Side-chain replacements in an antibody Fv against a C2H2-type domain-containing protein

Our target is a C2H2-type domain-containing protein from Methanomicrobiales, or possibly one domain of it: MKAEQSDPKTHRPVVEIGTRESALCTICNVGTALERLHEVRKHVRGDHKRRLDDVAVVLRVVALEAQAMYAISDEEARAALRRERPGGG

Our starting antibody Fv, numbered sequentially along each chain, is: VH: QVQLQQSGPRLVRPSQTLSLTCAISGDSVSSLGSFWSWIRQSPSRGLEWLGRTYYLGSWRNYYAVSVKSRITVNPDTSRNQFTLQLNSVTPEDTALYYCARDDLGDSLSLYFQYWGQGTLVTVSS VL: QSALTQPASVSGSPGQSITISCTGTSSDVRRLASASWYQQHPDKAPKVLLYDVSKRPSGVSSRFSGSKSGNTASLTISGLQAEDQADYHCSSKDSSGLDVFGGGTKLTVL

Computed backbone of the complex, before any changes:
Amino acid sequence: MKAEQSDPKTHRPVVEIGTRESALCTICNVGTALERLHEVRKHVRGDHKRRLDDVAVVLRVVALEAQAMYAISDEEARAALRRERPGGG
Amino acid sequence: QVQLQQSGPRLVRPSQTLSLTCAISGDSVSSLGSFWSWIRQSPSRGLEWLGRTYYLGSWRNYYAVSVKSRITVNPDTSRNQFTLQLNSVTPEDTALYYCARDDLGDSLSLYFQYWGQGTLVTVSS
Amino acid sequence: QSALTQPASVSGSPGQSITISCTGTSSDVRRLASASWYQQHPDKAPKVLLYDVSKRPSGVSSRFSGSKSGNTASLTISGLQAEDQADYHCSSKDSSGLDVFGGGTKLTVL
Repeated sequence: MKAEQSDPKTHRPVVEIGTRESALCTICNVGTALERLHEVRKHVRGDHKRRLDDVAVVLRVVALEAQAMYAISDEEARAALRRERPGGG
Repeated sequence: QVQLQQSGPRLVRPSQTLSLTCAISGDSVSSLGSFWSWIRQSPSRGLEWLGRTYYLGSWRNYYAVSVKSRITVNPDTSRNQFTLQLNSVTPEDTALYYCARDDLGDSLSLYFQYWGQGTLVTVSS
Repeated sequence: QSALTQPASVSGSPGQSITISCTGTSSDVRRLASASWYQQHPDKAPKVLLYDVSKRPSGVSSRFSGSKSGNTASLTISGLQAEDQADYHCSSKDSSGLDVFGGGTKLTVL
């Protein structure tokens, strides 16, 4: 966990809003949401699968917009979406 | 089956506004996951993507840098269509104009799955 | 100026395989993870052949395949047929994340 994580008493954000780094964080969060959504999808049927697929579309569009807004490369976006760690990990 | 039918004038005078319409059947202009683009083609520049509109809780618009100051792409939900307006045209805007429906691929990218029939627009005096 | 470079023309004989390249011309477009390919016959609208580098929409022949390496995406047409004679366009994103097309490649079937 980064040393920049907010102290509950300070209310300071972990990542500065409206930055390239905040856009990468958004893409990472979308990746996490998609992973959890895919897990739930395995256990639902019929019409609910379609509803979950709609949510997945929304999430992917959010990441697409973040990528476009800050000119994030396809390689960086893919890495962020997969939540790849620094240091080759 | 999604179909896109284009309409609009074929001759536009310099300095005027080029306006084209793309009528949609088999889908809704406000459908989640459907993206609506204008693309033009000329012998000197090949294919050029111009801009896109789509609905995600609100209408979003993205435009190519080369035309950003002059272009508007507008959805019309009541007529199930979207329009291109390109202001202050010059002869360099002479091209074959296409509308397209973009689909989201498995990556974070769009591709142009359905195309209108094309409208050749000439800009001259 | 296109951010994607394609050869102006390529040719092949029936039954051969040919490959058309699409290369990013700046460091930011060198990674073509989102490349798509379109076939255009004379006086017709383009038709998508491939998206996401190598994926074929329903109804597109398996003779069309795609790959990438470094900053170059490639379209390969195997078992070349006379009706493959057309213009071929690649598309991806430029350094600002906006859609761009290559200059196009005219394929002649000899």

Every structure and every effect on binding described here comes from computation, not from experiment.

We begin with heavy-chain L56->I and light-chain R31->K, which together score about level with the start. In CDR-H2, leucine rests against target V58 and V61, whereas isoleucine reaches only V61. In CDR-L1, arginine's salt bridge to target E75 gives way to a lysine that touches target S73 and hydrogen-bonds to the backbone of I72. Gains and losses may cancel, and the start remains the running best.

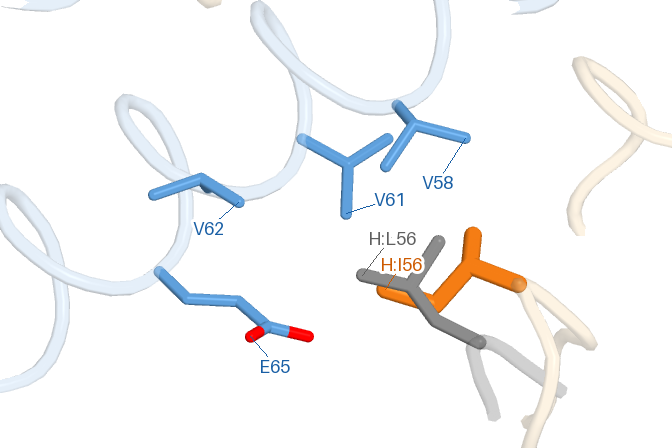
Heavy-chain L56->I, with the old side chain in gray, the new one in orange, and target V58, V61, V62 and E65 in blue. Each close-up shows one of several predicted models, with close polar atoms joined by dashes; a bond that most other predictions lack is treated as absent in the text.

Step two, heavy-chain R60->Y, is predicted to destabilize the complex greatly. This CDR-H2 arginine forms a salt bridge with target E65, while the tyrosine cannot be placed reliably. Losing the positive charge opposite that glutamate is a likely cost, so we keep the arginine.

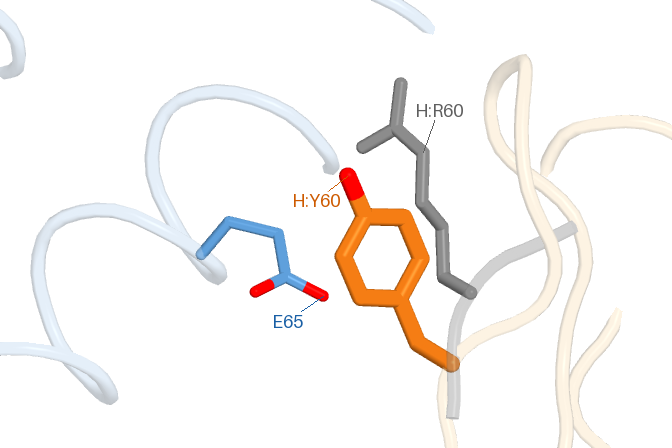
Heavy-chain R60->Y, shown with target E65.

In step three, heavy-chain L56->F scores above the running best. Phenylalanine keeps leucine's contacts with target V58 and V61 and extends to V62 and E65, suggesting that a broad ring covers this valine-rich helix face better. The neighbors adjust too. Target V61 trades heavy-chain F35 and Y54 for L104, and target R60 gains a salt bridge with heavy-chain D106 while losing a backbone hydrogen bond with G105. We carry F56 forward.

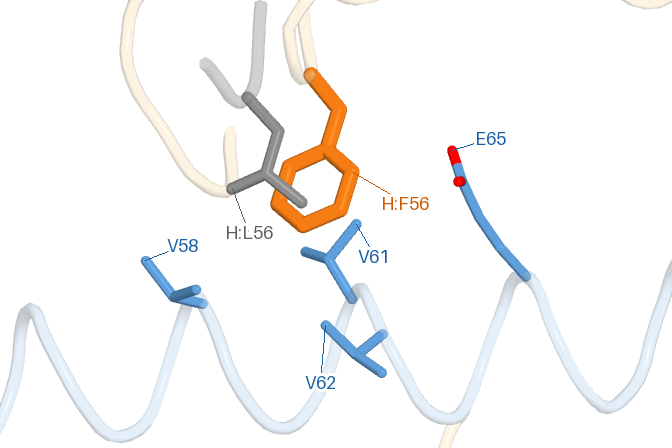
Heavy-chain L56->F, shown with target V58, V61, V62 and E65.

Next comes heavy-chain Y54->K, which scores far below the running best. The CDR-H2 tyrosine both lies against target E65 and hydrogen-bonds to it. You might expect lysine to suit a glutamate, but its modelled position is uncertain. Perhaps the rigid ring presents a polar group in a way a flexible chain cannot. Tyrosine stays.

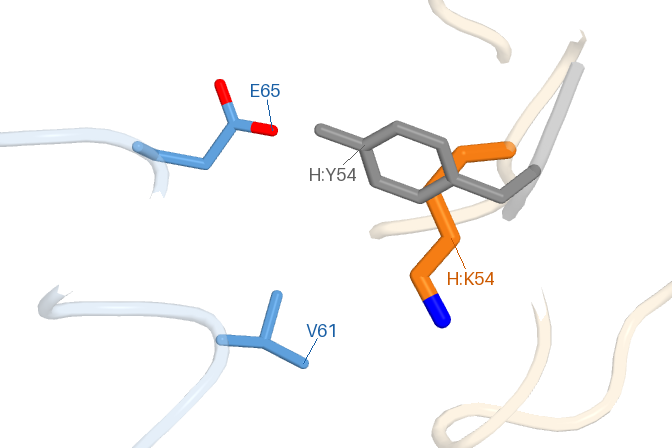
Heavy-chain Y54->K, shown with target V61 and E65.

Step five, heavy-chain L32->I in CDR-H1, is predicted to stabilize the complex. Both isomers sit against target V58, so the contacts alone do not explain the gain. Isoleucine joins the running best.

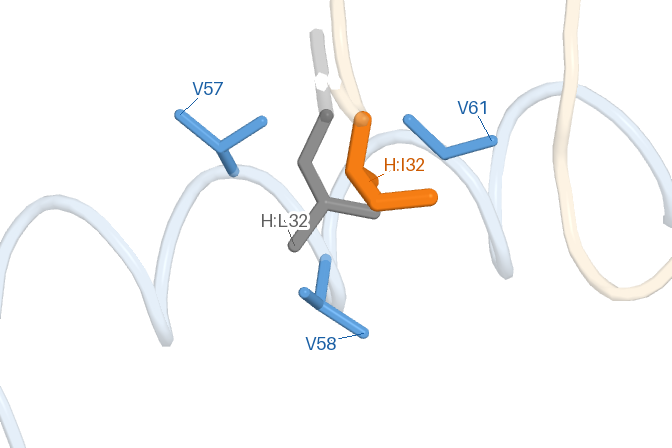
Heavy-chain L32->I, shown with target V57, V58 and V61.

Step six pairs heavy-chain F56->V with light-chain S95->M and scores below the running best. Valine holds target V58 and V61 but falls short of V62 and E65, and nearby packing shifts, with heavy-chain F35 and L104 both leaving target L64. In CDR-L3, serine has no lasting contact and methionine only grazes target A71. The missing ring is the likelier cause, though the pair cannot establish that. We keep neither.

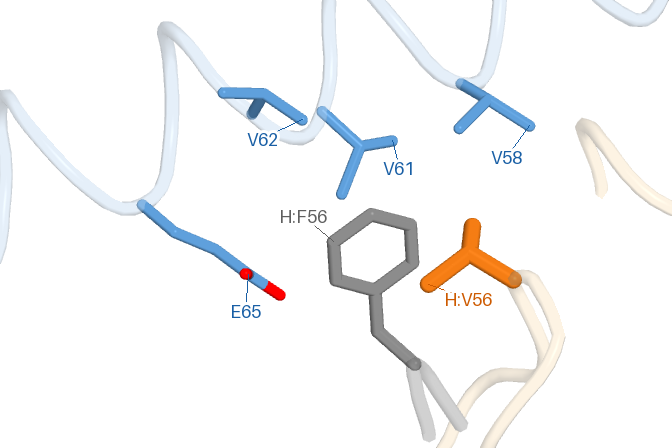
Heavy-chain F56->V, shown with target V58, V61, V62 and E65.

Now take heavy-chain G105->S and S107->N, both in CDR-H3, which together are predicted to stabilize the complex. Position 105 merely brushes target R60 before and after. Asparagine at 107 keeps serine's contact with target R78 and adds a backbone hydrogen bond to it, while light-chain A33 loses touch with target D74. The new bond may help, but the credit belongs to the pair, and both go forward.

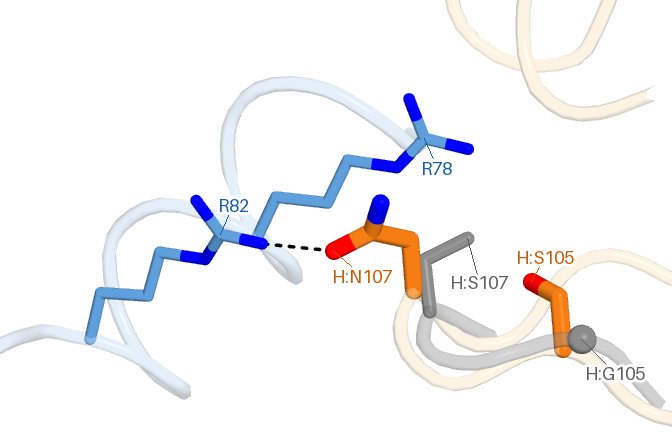
Heavy-chain S107->N and G105->S, shown with target R78 and R82.

Step eight combines heavy-chain N107->Y with light-chain R31->D, and it scores above the running best. Tyrosine meets target R78 just as asparagine does. Light-chain R31 by now only skims target D74, whereas aspartate presses against it and hydrogen-bonds to the backbone of D74 and E75. Notice that this puts an acid beside two acids. The backbone bonds may outweigh the repulsion, helped by a new salt bridge from light-chain R30 to target D74. Heavy-chain D106 also engages target R60 more fully. We adopt both replacements without knowing their separate shares.

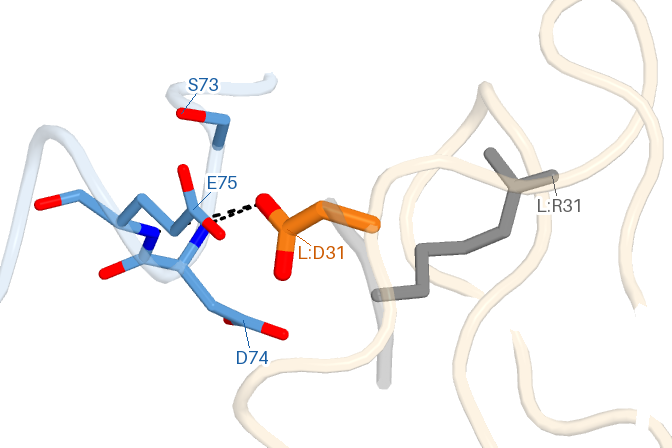
Light-chain R31->D, shown with target S73, D74 and E75.

In step nine, light-chain A33->W and D52->E leave predicted stability about unchanged. Tryptophan exchanges alanine's backbone hydrogen bond to target R78 for packing against E75 and R78. In CDR-L2, aspartate's salt bridge to target R78 dwindles to a glancing contact with glutamate, and light-chain K68 loses its bridge to target E75. Added packing, including some from CDR-H3, seems to offset the lost polar bonds. The running best stands.

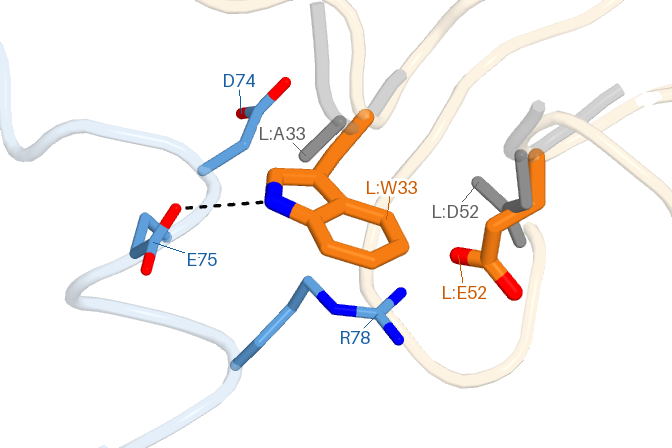
Light-chain A33->W and D52->E, shown with target D74, E75 and R78.

With heavy-chain F35->Y and light-chain D31->I, step ten scores far below the running best. Either ring at position 35, in CDR-H1, lies against target L64. The isoleucine side chain, however, cannot hydrogen-bond to the backbone of target D74 and E75, and it finds no stable contact. The salt bridge from light-chain R30 to target D74 goes as well. This points toward position 31, although the added hydroxyl at 35 may contribute. Both are dropped.

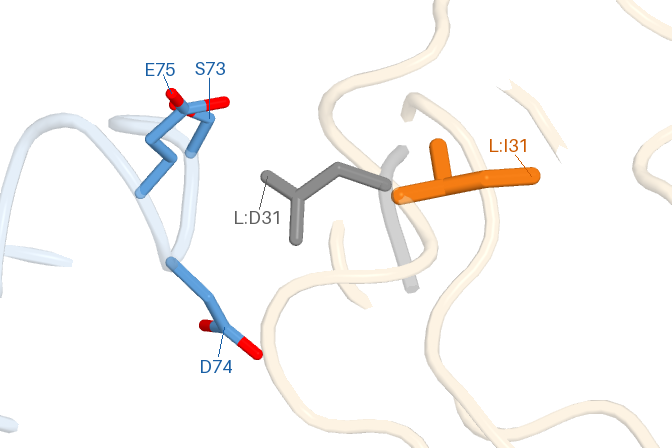
Light-chain D31->I, shown with target S73, D74 and E75.

Step eleven, light-chain D52->E with K93->N, is predicted to destabilize the complex. This time glutamate preserves the salt bridge to target R78, and position 93 in CDR-L3 hardly meets target D74 with either residue. The contacts offer no clear explanation, though removing a positive charge near an acidic patch could matter. We take neither forward.

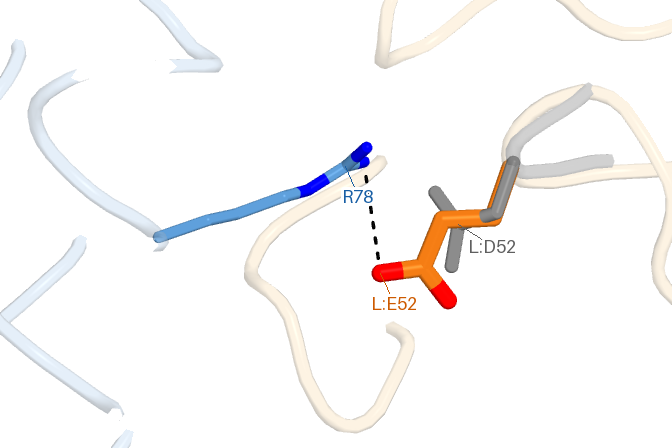
Light-chain D52->E, shown with target R78.

Heavy-chain Y107->D, our twelfth step, scores about even with the running best. Aspartate retains the packing and backbone hydrogen bond with target R78 and adds a salt bridge to target R82. That bridge may only repay the cost of taking water away from the charges. We stay with tyrosine.

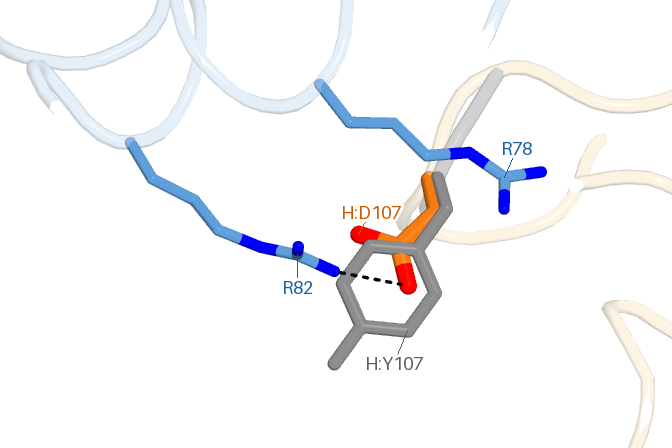
Heavy-chain Y107->D, shown with target R78 and R82.

Step thirteen joins heavy-chain F56->V to light-chain R30->L, and the pair is predicted to destabilize the complex. Valine again gives up target V62 and E65. In CDR-L1, leucine touches target A71 and S73 but lacks arginine's salt bridge to D74 and hydrogen bond to the I72 backbone. Both variants carrying V56 have now fallen behind, which suggests the ring matters, though neither tests valine alone. We set this pair aside.

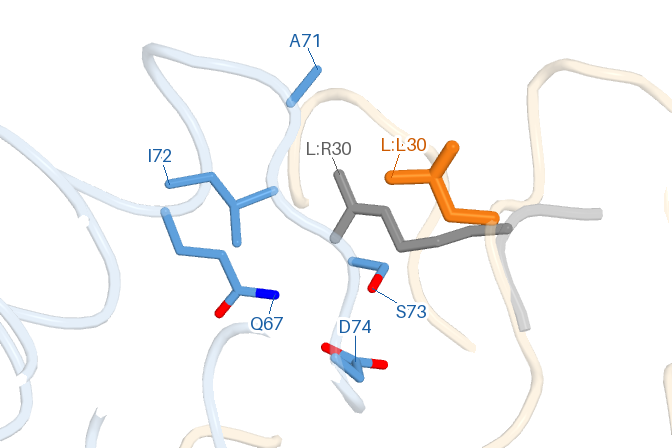
Light-chain R30->L, shown with target Q67, A71, I72, S73 and D74.

In step fourteen, heavy-chain D106->E makes little difference to predicted stability. The CDR-H3 aspartate meets target R60 through packing, a salt bridge and a backbone hydrogen bond, and glutamate keeps only the packing. Those polar bonds may be worth less than they look. Aspartate remains.

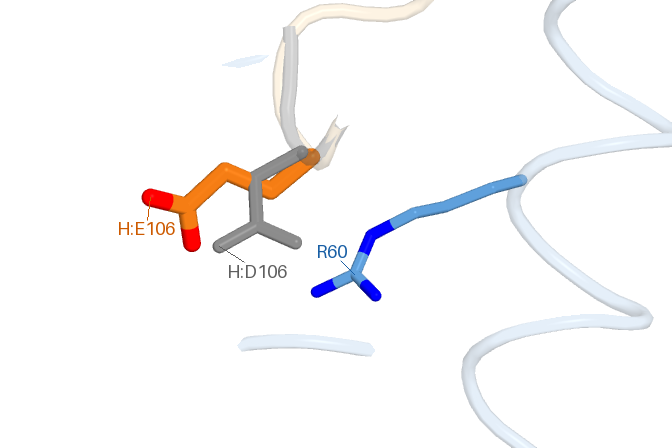
Heavy-chain D106->E, shown with target R60.

Step fifteen, heavy-chain R60->M, scores below the running best. Methionine is long but uncharged, and the salt bridge with target E65 becomes a faint touch. Light-chain R30 also loses its contacts with target S73 and D74. Taken with the tyrosine result, this suggests that the position needs its positive charge, and we retain arginine.

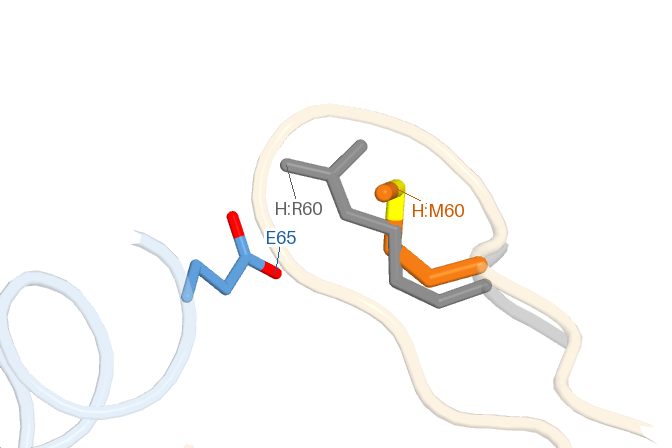
Heavy-chain R60->M, shown with target E65.

For step sixteen, light-chain R30->N scores roughly level with the running best. Asparagine still touches target S73 and hydrogen-bonds to the backbone at D74 instead of I72. Light-chain K93 takes over the salt bridge to target D74, which may compensate for the missing arginine. The running best is unchanged.

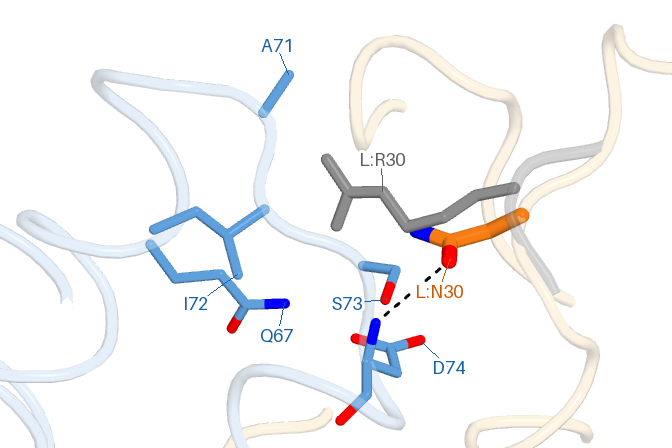
Light-chain R30->N, shown with target Q67, A71, I72, S73 and D74.

Step seventeen, heavy-chain I32->L with Y54->R, is predicted to destabilize the complex severely. Leucine still contacts target V58, but it reverses an earlier gain. Arginine makes a salt bridge to target E65 in place of tyrosine's hydrogen bond and packing, and heavy-chain F56 loses its own contact with E65. Both replacements may contribute, but as with lysine, a positive charge seems a poor substitute for the ring. Neither is kept.

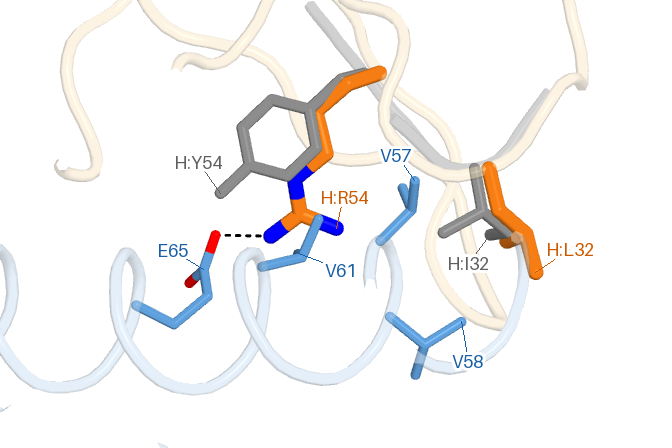
Heavy-chain I32->L and Y54->R, shown with target V57, V58, V61 and E65.

The best design overall is therefore the one from step eight, which scores far above the start. It carries heavy-chain L32->I, L56->F, G105->S and S107->Y, together with light-chain R31->D: VH: QVQLQQSGPRLVRPSQTLSLTCAISGDSVSSIGSFWSWIRQSPSRGLEWLGRTYYFGSWRNYYAVSVKSRITVNPDTSRNQFTLQLNSVTPEDTALYYCARDDLSDYLSLYFQYWGQGTLVTVSS VL: QSALTQPASVSGSPGQSITISCTGTSSDVRDLASASWYQQHPDKAPKVLLYDVSKRPSGVSSRFSGSKSGNTASLTISGLQAEDQADYHCSSKDSSGLDVFGGGTKLTVL

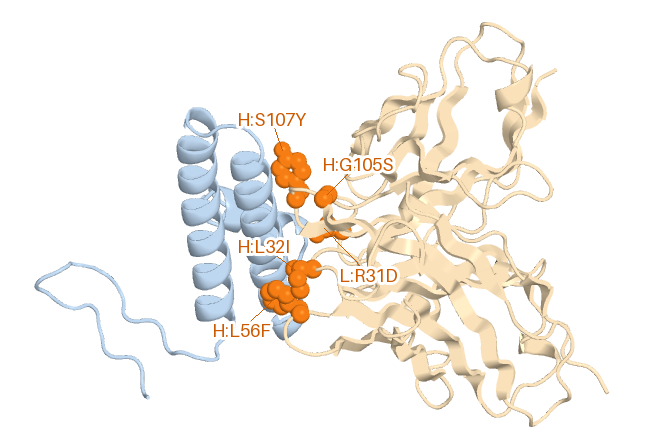
The whole final complex, with the target in pale blue, the binder in pale orange, and the side chains that differ from the start as orange spheres.

So what does this target want from a binder? Along the helix bearing target V58, V61, V62 and L64, the predictions favor hydrophobic cover, with phenylalanine at heavy-chain 56 and isoleucine at 32, alongside F35 and L104. At target E65 they favor two different heavy-chain partners, a tyrosine at 54 for packing and hydrogen bonding and an arginine at 60 for charge.

Around target I72 to E75, the predictions favor polar side chains that can bond to the backbone, namely aspartate at light-chain 31 and arginine or asparagine at 30, with a positive residue within reach of target D74. Target R60 and R78 are met by heavy-chain D106 and Y107 and light-chain D52. There is more latitude here, since heavy-chain 106 accepts either acid and 107 accepts tyrosine or aspartate.

The predictions argue against removing the charge at heavy-chain 60 or putting a basic residue at 54. On the less direct evidence of paired replacements, they also disfavor shrinking heavy-chain 56 to valine and placing aliphatic side chains at light-chain 30 or 31. An added salt bridge, by itself, is no assurance of better predicted binding.